# Nanobody design against a HigA family antidote protein

Target, a bacterial addiction module antidote protein of the HigA family: MPMHNPVHPGRILKEEILEPLGISAAEAARRLKLKRGGLSRVLNEHAAVSPSLAIRLEMAGVSTARMWLKMQSAYDCAKERRKPAPNVQRLVPENDRAAGVHWPDS

Starting nanobody, numbered sequentially along the chain: QVQLQESGGGLVEAGGSLRLSCLGSGLTDSIFLYGWFRQAPGKEREFVASIFRRVSITNYADSVKGRFTISRDNAKNTVYLQMSSLKPEDTAVYYCAGFGILDRPVWGQGTQVTVSS

Predicted structure:
Amino acid sequence: MPMHNPVHPGRILKEEILEPLGISAAEAARRLKLKRGGLSRVLNEHAAVSPSLAIRLEMAGVSTARMWLKMQSAYDCAKERRKPAPNVQRLVPENDRAAGVHWPDS
Amino acid sequence: QVQLQESGGGLVEAGGSLRLSCLGSGLTDSIFLYGWFRQAPGKEREFVASIFRRVSITNYADSVKGRFTISRDNAKNTVYLQMSSLKPEDTAVYYCAGFGILDRPVWGQGTQVTVSS
């Protein structure tokens, strides 16, 4: 899904999950079996939610790993789309669905 | 447990307006993101708009940007979709969804919006 206003999943974890539950970064790191500094970088949007963190969050009962990684992917894509678009040439011919599209032989 | 119920759908002429509501009940504090989705006959369900429960960020599909506005009233556990400048291609069943701590998103039953030309 394209997003105009991407939200880093670390901010979601911080503001939507940890703060309302009253759980400090130190306590969260301890329960997730993570280094506090590594988790703090994610919460402050300086590092991505990794597959490891996503699985640990799922194990801790906080959404699913798939949801965390989807949010990270959406954020990364939205951030990339804000950059000036490169002049990319199509790999797949543009087609007219009604007028007989000629795909390579299958 | 969270339940979502949409309302406000109906028949409207092109160029008109409708306001959809999504009322949450149960453990709504477990939801951190609300979304509106729609599905026209024979098409895949598509994203329309989203709003976070606490973070003040909204997102819109390109097809509705500038015409639709998502908002929330956390005191009433309600999310709204204000639809303006409606077009026949906006005709669909509109679904409210909640994403949160639970493993699966929560979906409402949907409300039909029909835009006549």
């Amino acid at each position: 899904m394209p997003m105009h206003n991407p939200v880093h999943p670390g901010r979601i974890l911080k503001e939507e999950i940890l703060e309302p539950l009253g759980i400090s970064a130190a306590e969260a790191a301890r329960r997730l079996k993570l280094k506090r500094g590594g988790l703090s970088r994610v919460l402050n949007e300086h590092a991505a939610v990794s597959p490891s963190l996503a699985i640990r969050l799922e194990m801790a009962g906080v959404s699913t790993a798939r949801m965390w990684l989807k949010m990270q992917s959406a954020y990364d894509c939205a951030k990339e789309r804000r950059k000036p678009a490169p002049n990319v040439q199509r790999l797949v011919p543009e087609n007219d669905r009604a007028a007989g599209v000629h795909w390579p032989d299958s | 447990q969270v339940q979502l119920q949409e309302s406000g759908g109906g028949l409207v002429e092109a160029g008109g307006s409708l306001r959809l509501s999504c009322l949450g009940s149960g453990l709504t504090d477990s939801i951190f993101l609300y979304g509106w989705f729609r599905q026209a006959p024979g098409k895949e369900r598509e994203f329309v708009a989203s709003i976070f429960r606490r973070v003040s960020i909204t997102n819109y599909a390109d097809s509705v940007k500038g015409r639709f506005t998502i908002s929330r009233d956390n005191a009433k556990n309600t999310v709204y979709l204000q639809m303006s400048s409606l077009k026949p291609e906006d005709t669909a069943v509109y679904y409210c969804a909640g994403f949160g701590i639970l493993d699966r998103p929560v979906w409402g039953q949907g409300t039909q919006v029909t835009v006549s030309s």

All structures and binding outcomes here are computed, and none has been measured experimentally.

## Trial 1: F52W+R54T+F99T

With F52W+R54T+F99T, the complex is predicted to be much less tight than with the starting design, which stays the template (the best design so far). In the binder's CDR2, F52 packs against target V7 and I12, while R54 touches target P20 and makes a salt bridge and backbone hydrogen bond with E16. CDR3 F99 rests on target M67. The variant has no reliable placement, so the three mutations cannot be judged separately.

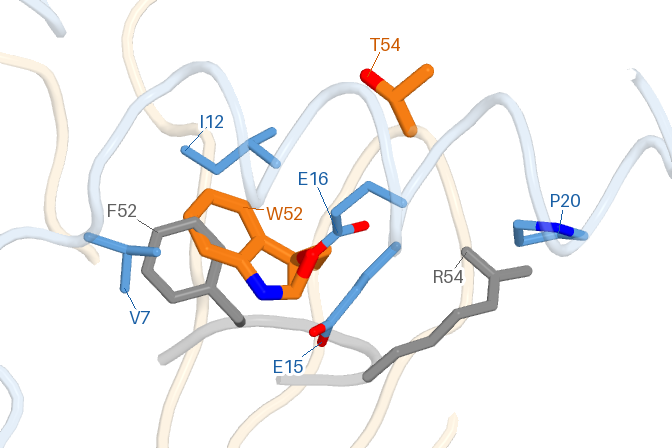
F52W and R54T near target V7, I12, E15, E16 and P20, with old side chains gray, new ones orange and target residues blue. The close-ups each come from a single predicted structure, whose polar contacts are dashed; the text counts only contacts that most of the models share.

## Trial 2: I57S

Carrying I57S, the binder is expected to engage the target about as before, and the template stands. CDR2 I57 packs on target V7, whereas the small, polar serine only grazes N5 and V7. Binder F99 loses target M67, but new contacts from binder L33, F47 and F52 to the target's first three residues may compensate.

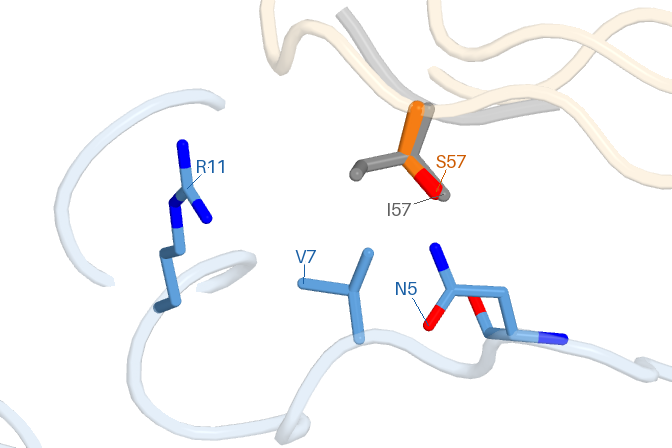
I57S beside target N5, V7 and R11.

## Trial 3: I57E+N59I

I57E+N59I is a large predicted loss for binding and is dropped. CDR2 N59 packs against target M3 and N5 and hydrogen-bonds to the backbone of H4 and N5. An isoleucine side chain cannot make those bonds, and glutamate brings a charge next to the target's nonpolar V7. Either could explain why the variant finds no dependable pose.

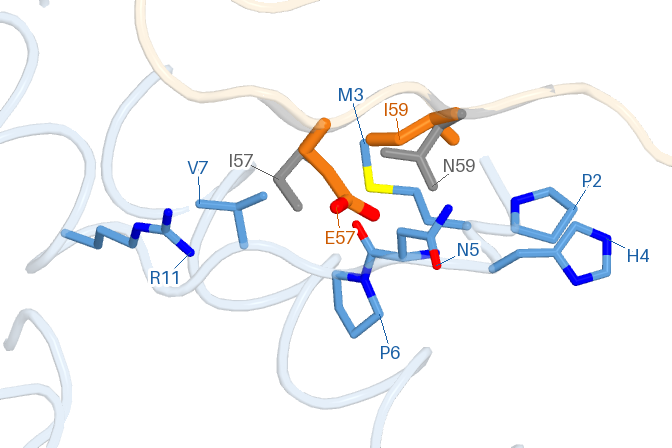
I57E and N59I, laid onto the earlier design's pose, near target P2 through V7 and R11.

## Trial 4: F52W+V55W+N59S

The F52W+V55W+N59S variant is modelled to bind far less tightly than the template and is discarded. CDR2 V55 lies against target R11, E15 and E16, with a backbone hydrogen bond to E16. Two tryptophans may crowd this helix, and serine may be too short to replace binder N59, but the docking is too uncertain to tell.

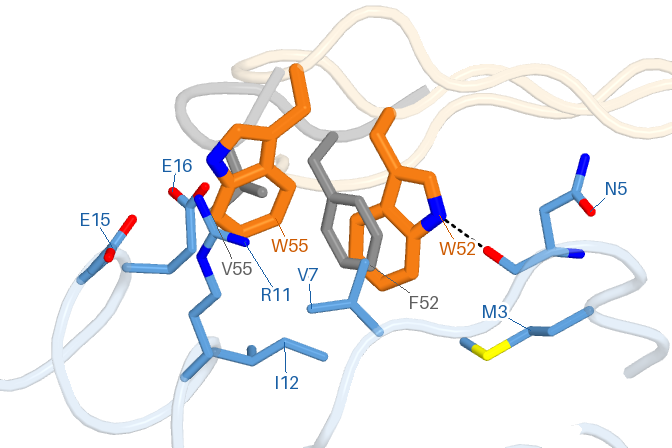
V55W and F52W near target M3, N5, V7, R11, I12, E15 and E16.

## Trial 5: F32V

With F32V, the binder is predicted to bind less readily, so F32 stays. This CDR1 ring covers target I12, E16, I17 and M71, a largely hydrophobic helical patch. The single mutation leaves no trustworthy pose, suggesting that valine, though also nonpolar, is too small to span the patch.

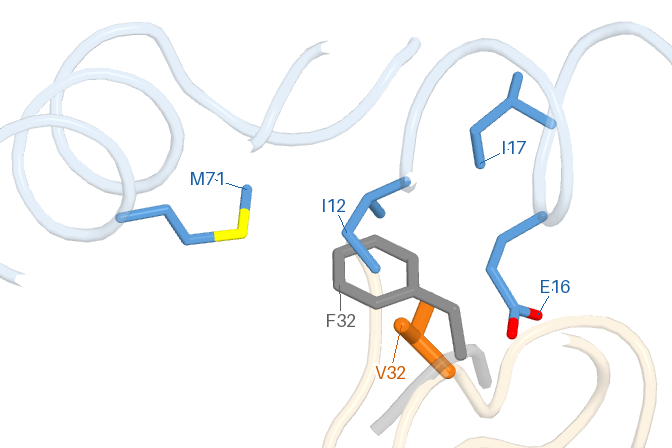
F32V facing target I12, E16, I17 and M71.

## Trial 6: F52I+V55K+N59L

F52I+V55K+N59L is a computed loss for binding and is not kept. It removes the binder's ring over target V7 and I12, along with the amide that bonds to the target's backbone. The new lysine could meet target E15 and E16, but also the like-charged R11. With the pose unresolved, no one mutation can be blamed.

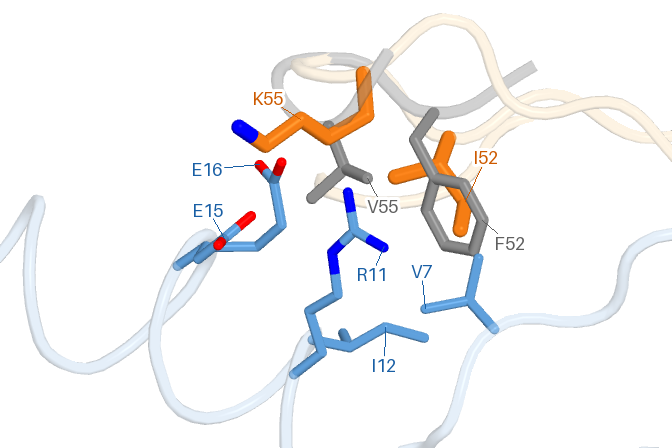
V55K and F52I near target V7, R11, I12, E15 and E16.

## Trial 7: F99Y+G100Q

The complex with F99Y+G100Q is expected to be less tight, leaving the template unchanged. In CDR3, F99 contacts target M67 and G100 brushes S63. The variant cannot be placed with confidence, perhaps because of the added polar bulk or the loss of glycine's flexibility.

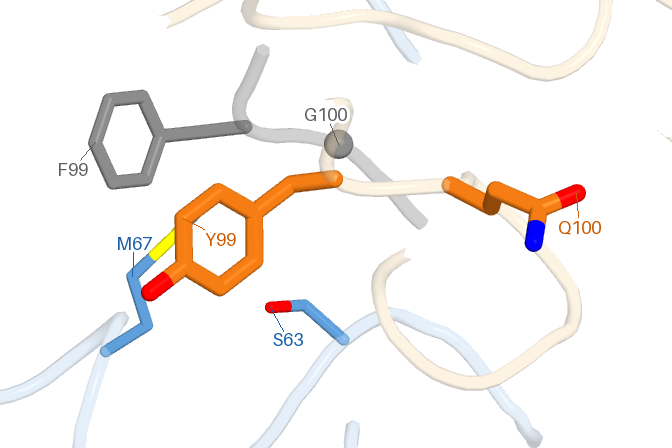
F99Y and G100Q near target S63 and M67.

## Trial 8: D103E

Given D103E, the binder is predicted to bind much as before, and the mutation is not adopted. CDR3 D103 skims target T64, and the longer glutamate packs against it. Binder F99 trades target M67 for M1, while binder L33 and F47 gain target M1 and P2, respectively, with no evident net benefit.

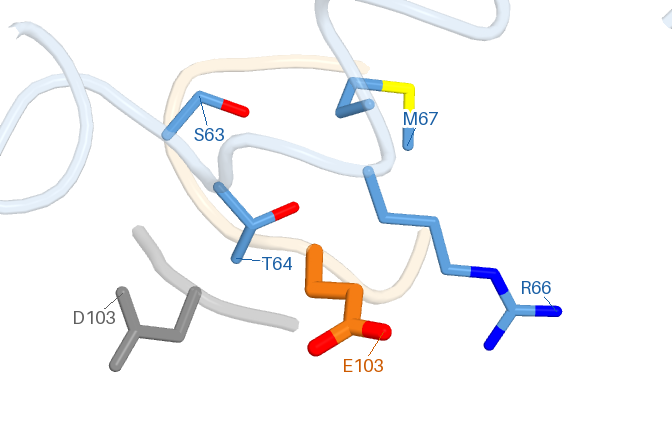
D103E near target S63, T64, R66 and M67.

## Trial 9: F32K+R53F+D103N

F32K+R53F+D103N is a large loss for modelled binding and is set aside. Binder R53 and D103 only lightly touch target E16 and T64, respectively, and no convincing pose emerges for the variant. Putting lysine on the hydrophobic patch under binder F32 is a plausible cause, consistent with F32V, though it is not isolated here.

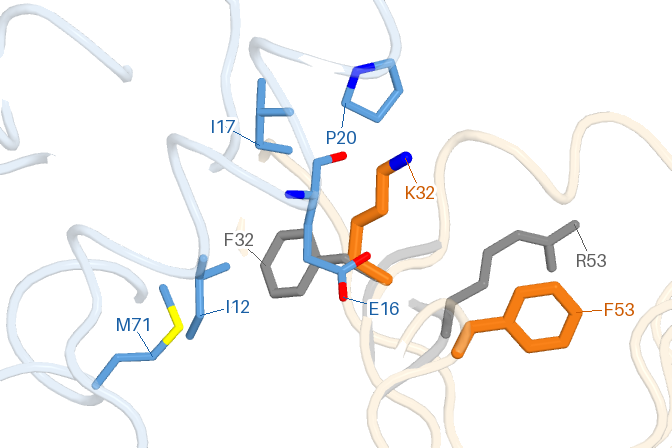
F32K and R53F, laid onto the earlier design's pose, near target I12, E16, I17, P20 and M71.

## Trial 10: R54K+D103P

The R54K+D103P variant is predicted to bind about as tightly as the template, which is retained. Binder K54 keeps the packing on target E16 and P20 and the backbone hydrogen bond, but not the salt bridge. Binder P103 grazes target T64 as aspartate did. The salt bridge looks dispensable, although new contacts with target M1 and P2 could mask its loss.

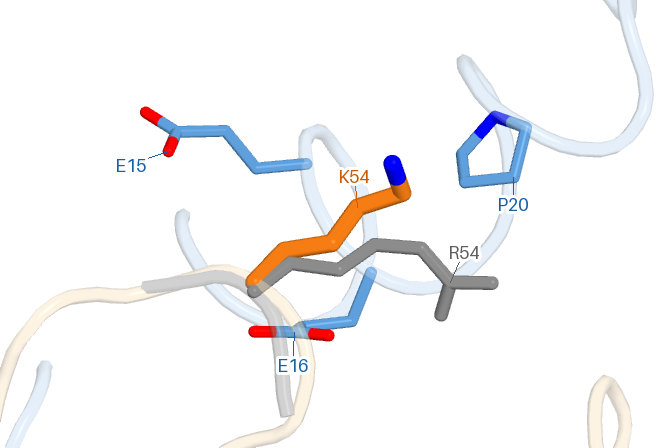
R54K beside target E15, E16 and P20.

## Trial 11: I57V

With I57V, the binder is expected to bind much more readily, and this variant becomes the template. Valine packs on target V7 as isoleucine did, while binder F99 loses target M67. The contacts do not explain so large a gain. Valine may simply fit better, being less bulky than isoleucine while keeping the packing that serine gives up.

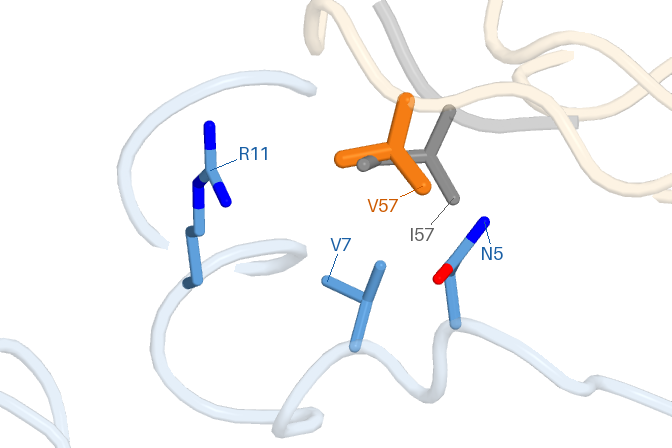
I57V beside target N5, V7 and R11.

## Trial 12: L33G

L33G is a predicted loss for binding, and the I57V template stands. Neither residue at this CDR1 position touches the target steadily, so contacts offer no explanation. Glycine may loosen the loop that presents binder F32.

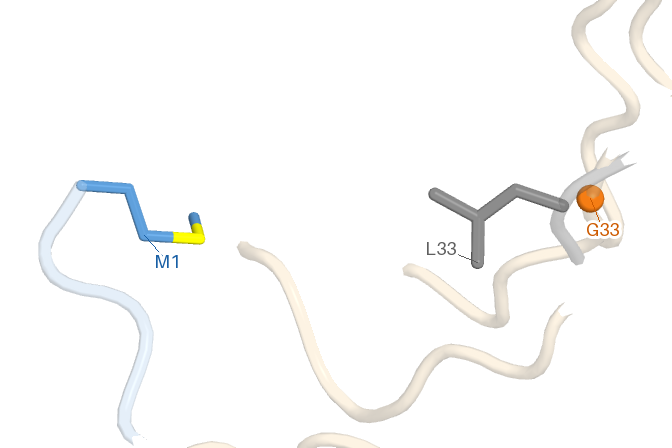
L33G with target M1.

## Trial 13: L102S+D103G

The complex with L102S+D103G is computed to be tighter, and both mutations join the template. Before the change, binder L102 brushes target M67 and D103 forms a salt bridge with target R66. Afterwards, both positions lightly touch target S63, and G103 also grazes T64. The bridge is gone, but binder I101 gains a backbone-to-backbone hydrogen bond with target S63. The smaller residues may together let CDR3 settle against this target loop.

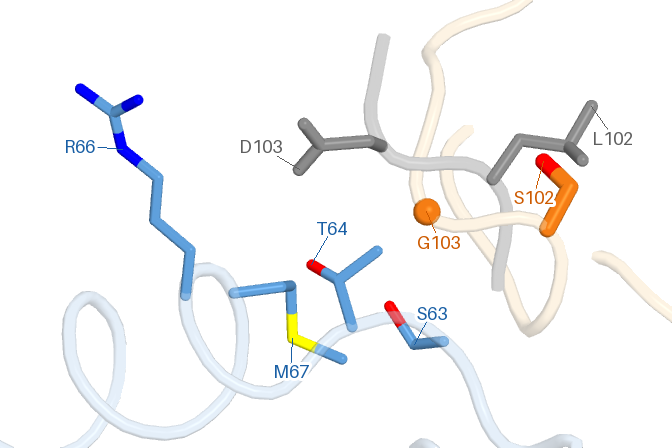
D103G and L102S near target S63, T64, R66 and M67.

## Trial 14: F52L+F99L

Carrying F52L+F99L, the binder is predicted to bind far less readily, so both rings stay. In the template, F52 covers target V7, I12 and E16, and F99 contacts target M67. Leucine is hydrophobic but lacks a broad, flat face, which may be why no reliable pose is found. The two effects cannot be separated.

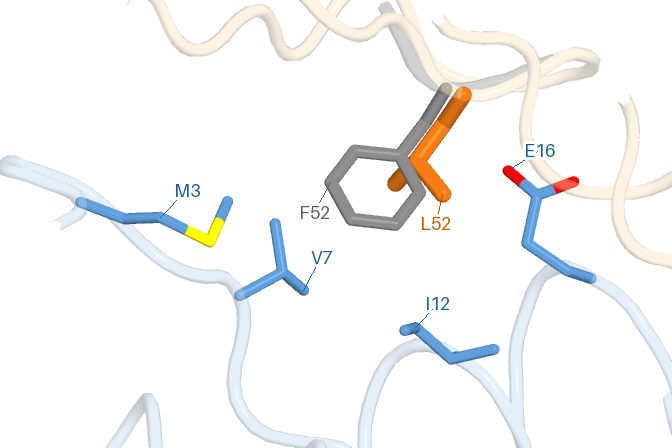
F52L near target M3, V7, I12 and E16.

## Trial 15: F32H+N59G

F32H+N59G is a large expected loss for binding and is dropped. Histidine offers a smaller, more polar ring where binder F32 packs on target I12, E16, I17 and M67. Glycine removes the side chain that holds the target's M3 to N5 stretch. Both may contribute to the lack of a well-defined pose.

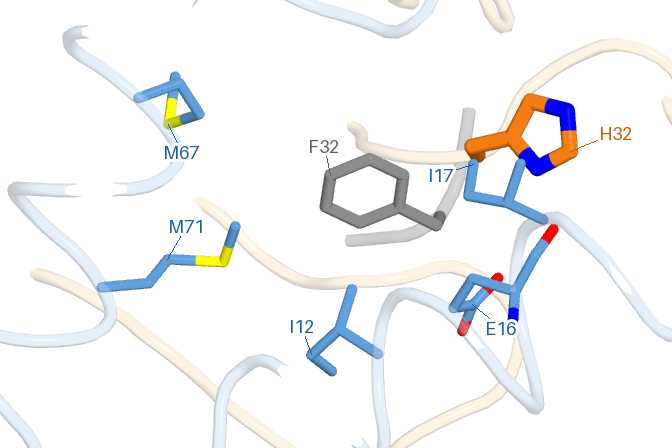
F32H facing target I12, E16, I17, M67 and M71.

## Trial 16: L33G

On the current template, the L33G variant is again predicted to bind less tightly and is not kept. The position still has no lasting target contact, but binder F52 loses its packing on target E16. This fits an indirect role for L33 in supporting the binding loops.

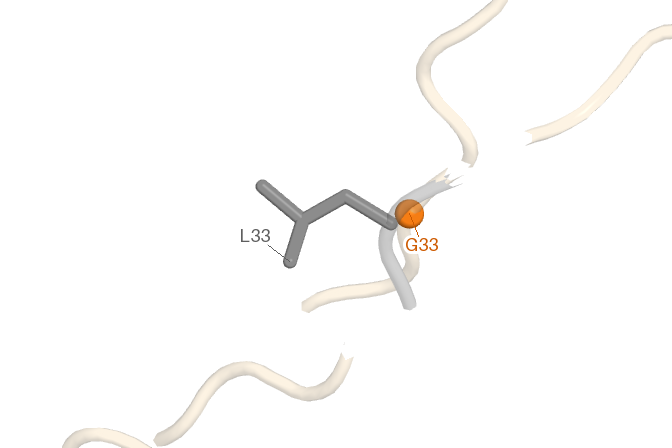
L33G, with no target residue close enough to be drawn.

## Trial 17: D29L+S50H+V55I

With D29L+S50H+V55I, the binder is modelled to bind more readily, and all three mutations enter the template. Binder I55 keeps valine's packing on target V7, R11, E15 and E16 and its backbone hydrogen bond to E16, and also reaches I12. Binder H50 makes a light new contact with target M3, position 29 has no steady contact either way, and binder F32 loses target M67. Fuller hydrophobic packing at 55 is a plausible, unisolated cause.

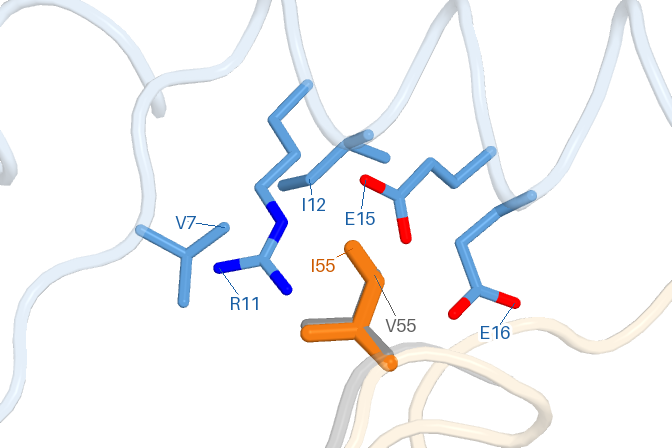
V55I against target V7, R11, I12, E15 and E16.

## Trial 18: Y34M+T58A+G100L

Y34M+T58A+G100L is a predicted loss for binding, so the template stands. Binder position 34 has no steady target contact before or after, A58 keeps the backbone hydrogen bond to target N5, and L100 loses glycine's light touch on target S63. Target I17 swaps binder F32 for I101, and binder R54 gains a salt bridge with target E16. These mixed shifts do not clearly explain the outcome.

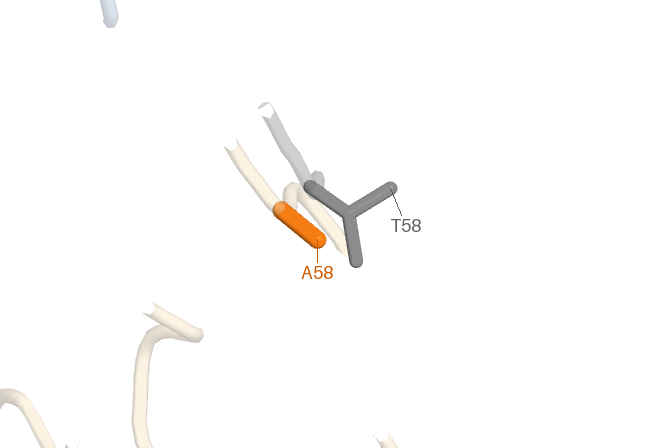
T58A, with no target residue close enough to be drawn.

## Resulting design

The overall best design comes from trial 17 and carries D29L+S50H+V55I+I57V+L102S+D103G. Its interface is confidently modelled, and it is predicted to bind far better than the starting design.

Sequence: QVQLQESGGGLVEAGGSLRLSCLGSGLTLSIFLYGWFRQAPGKEREFVAHIFRRISVTNYADSVKGRFTISRDNAKNTVYLQMSSLKPEDTAVYYCAGFGISGRPVWGQGTQVTVSS

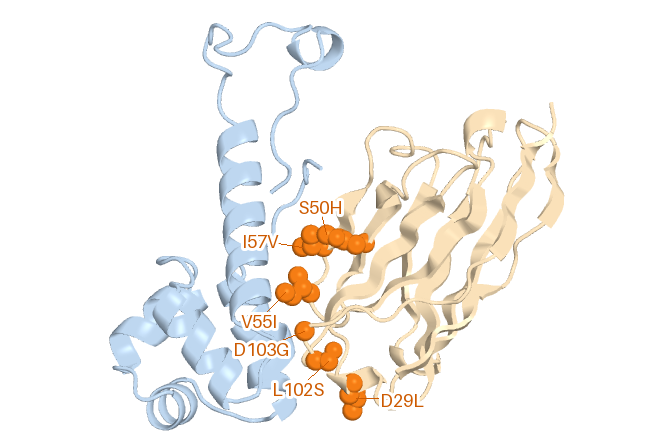
The whole final complex, with the target pale blue, the binder pale orange and side chains that differ from the start as orange spheres.

## What the target wants from a binder

The predictions favor hydrophobic coverage of target V7, I12 and I17 and the adjoining E16, using phenylalanines at binder 32 and 52, isoleucine at 55 and a compact valine at 57. At binder 54, a long arginine or lysine side chain lies along target E16 and P20.

They also favor hydrogen bonds involving the backbone. Binder 54 and 55 bond to target E16, T58 to target N5, and N59 to the backbone of target H4 and N5. Framework F47 and D62 add contacts with target M1 and H4, respectively. In CDR3, small residues at 102 and 103 accompany a bond from I101 to target S63. Salt bridges to target E16 and R66 appear optional.

The predictions disfavor shrinking binder F32 or putting glycine at 33. Every variant that replaces binder F52, N59, F99 or G100 also fares worse, although each carries other mutations, so keeping these residues is prudent rather than individually established.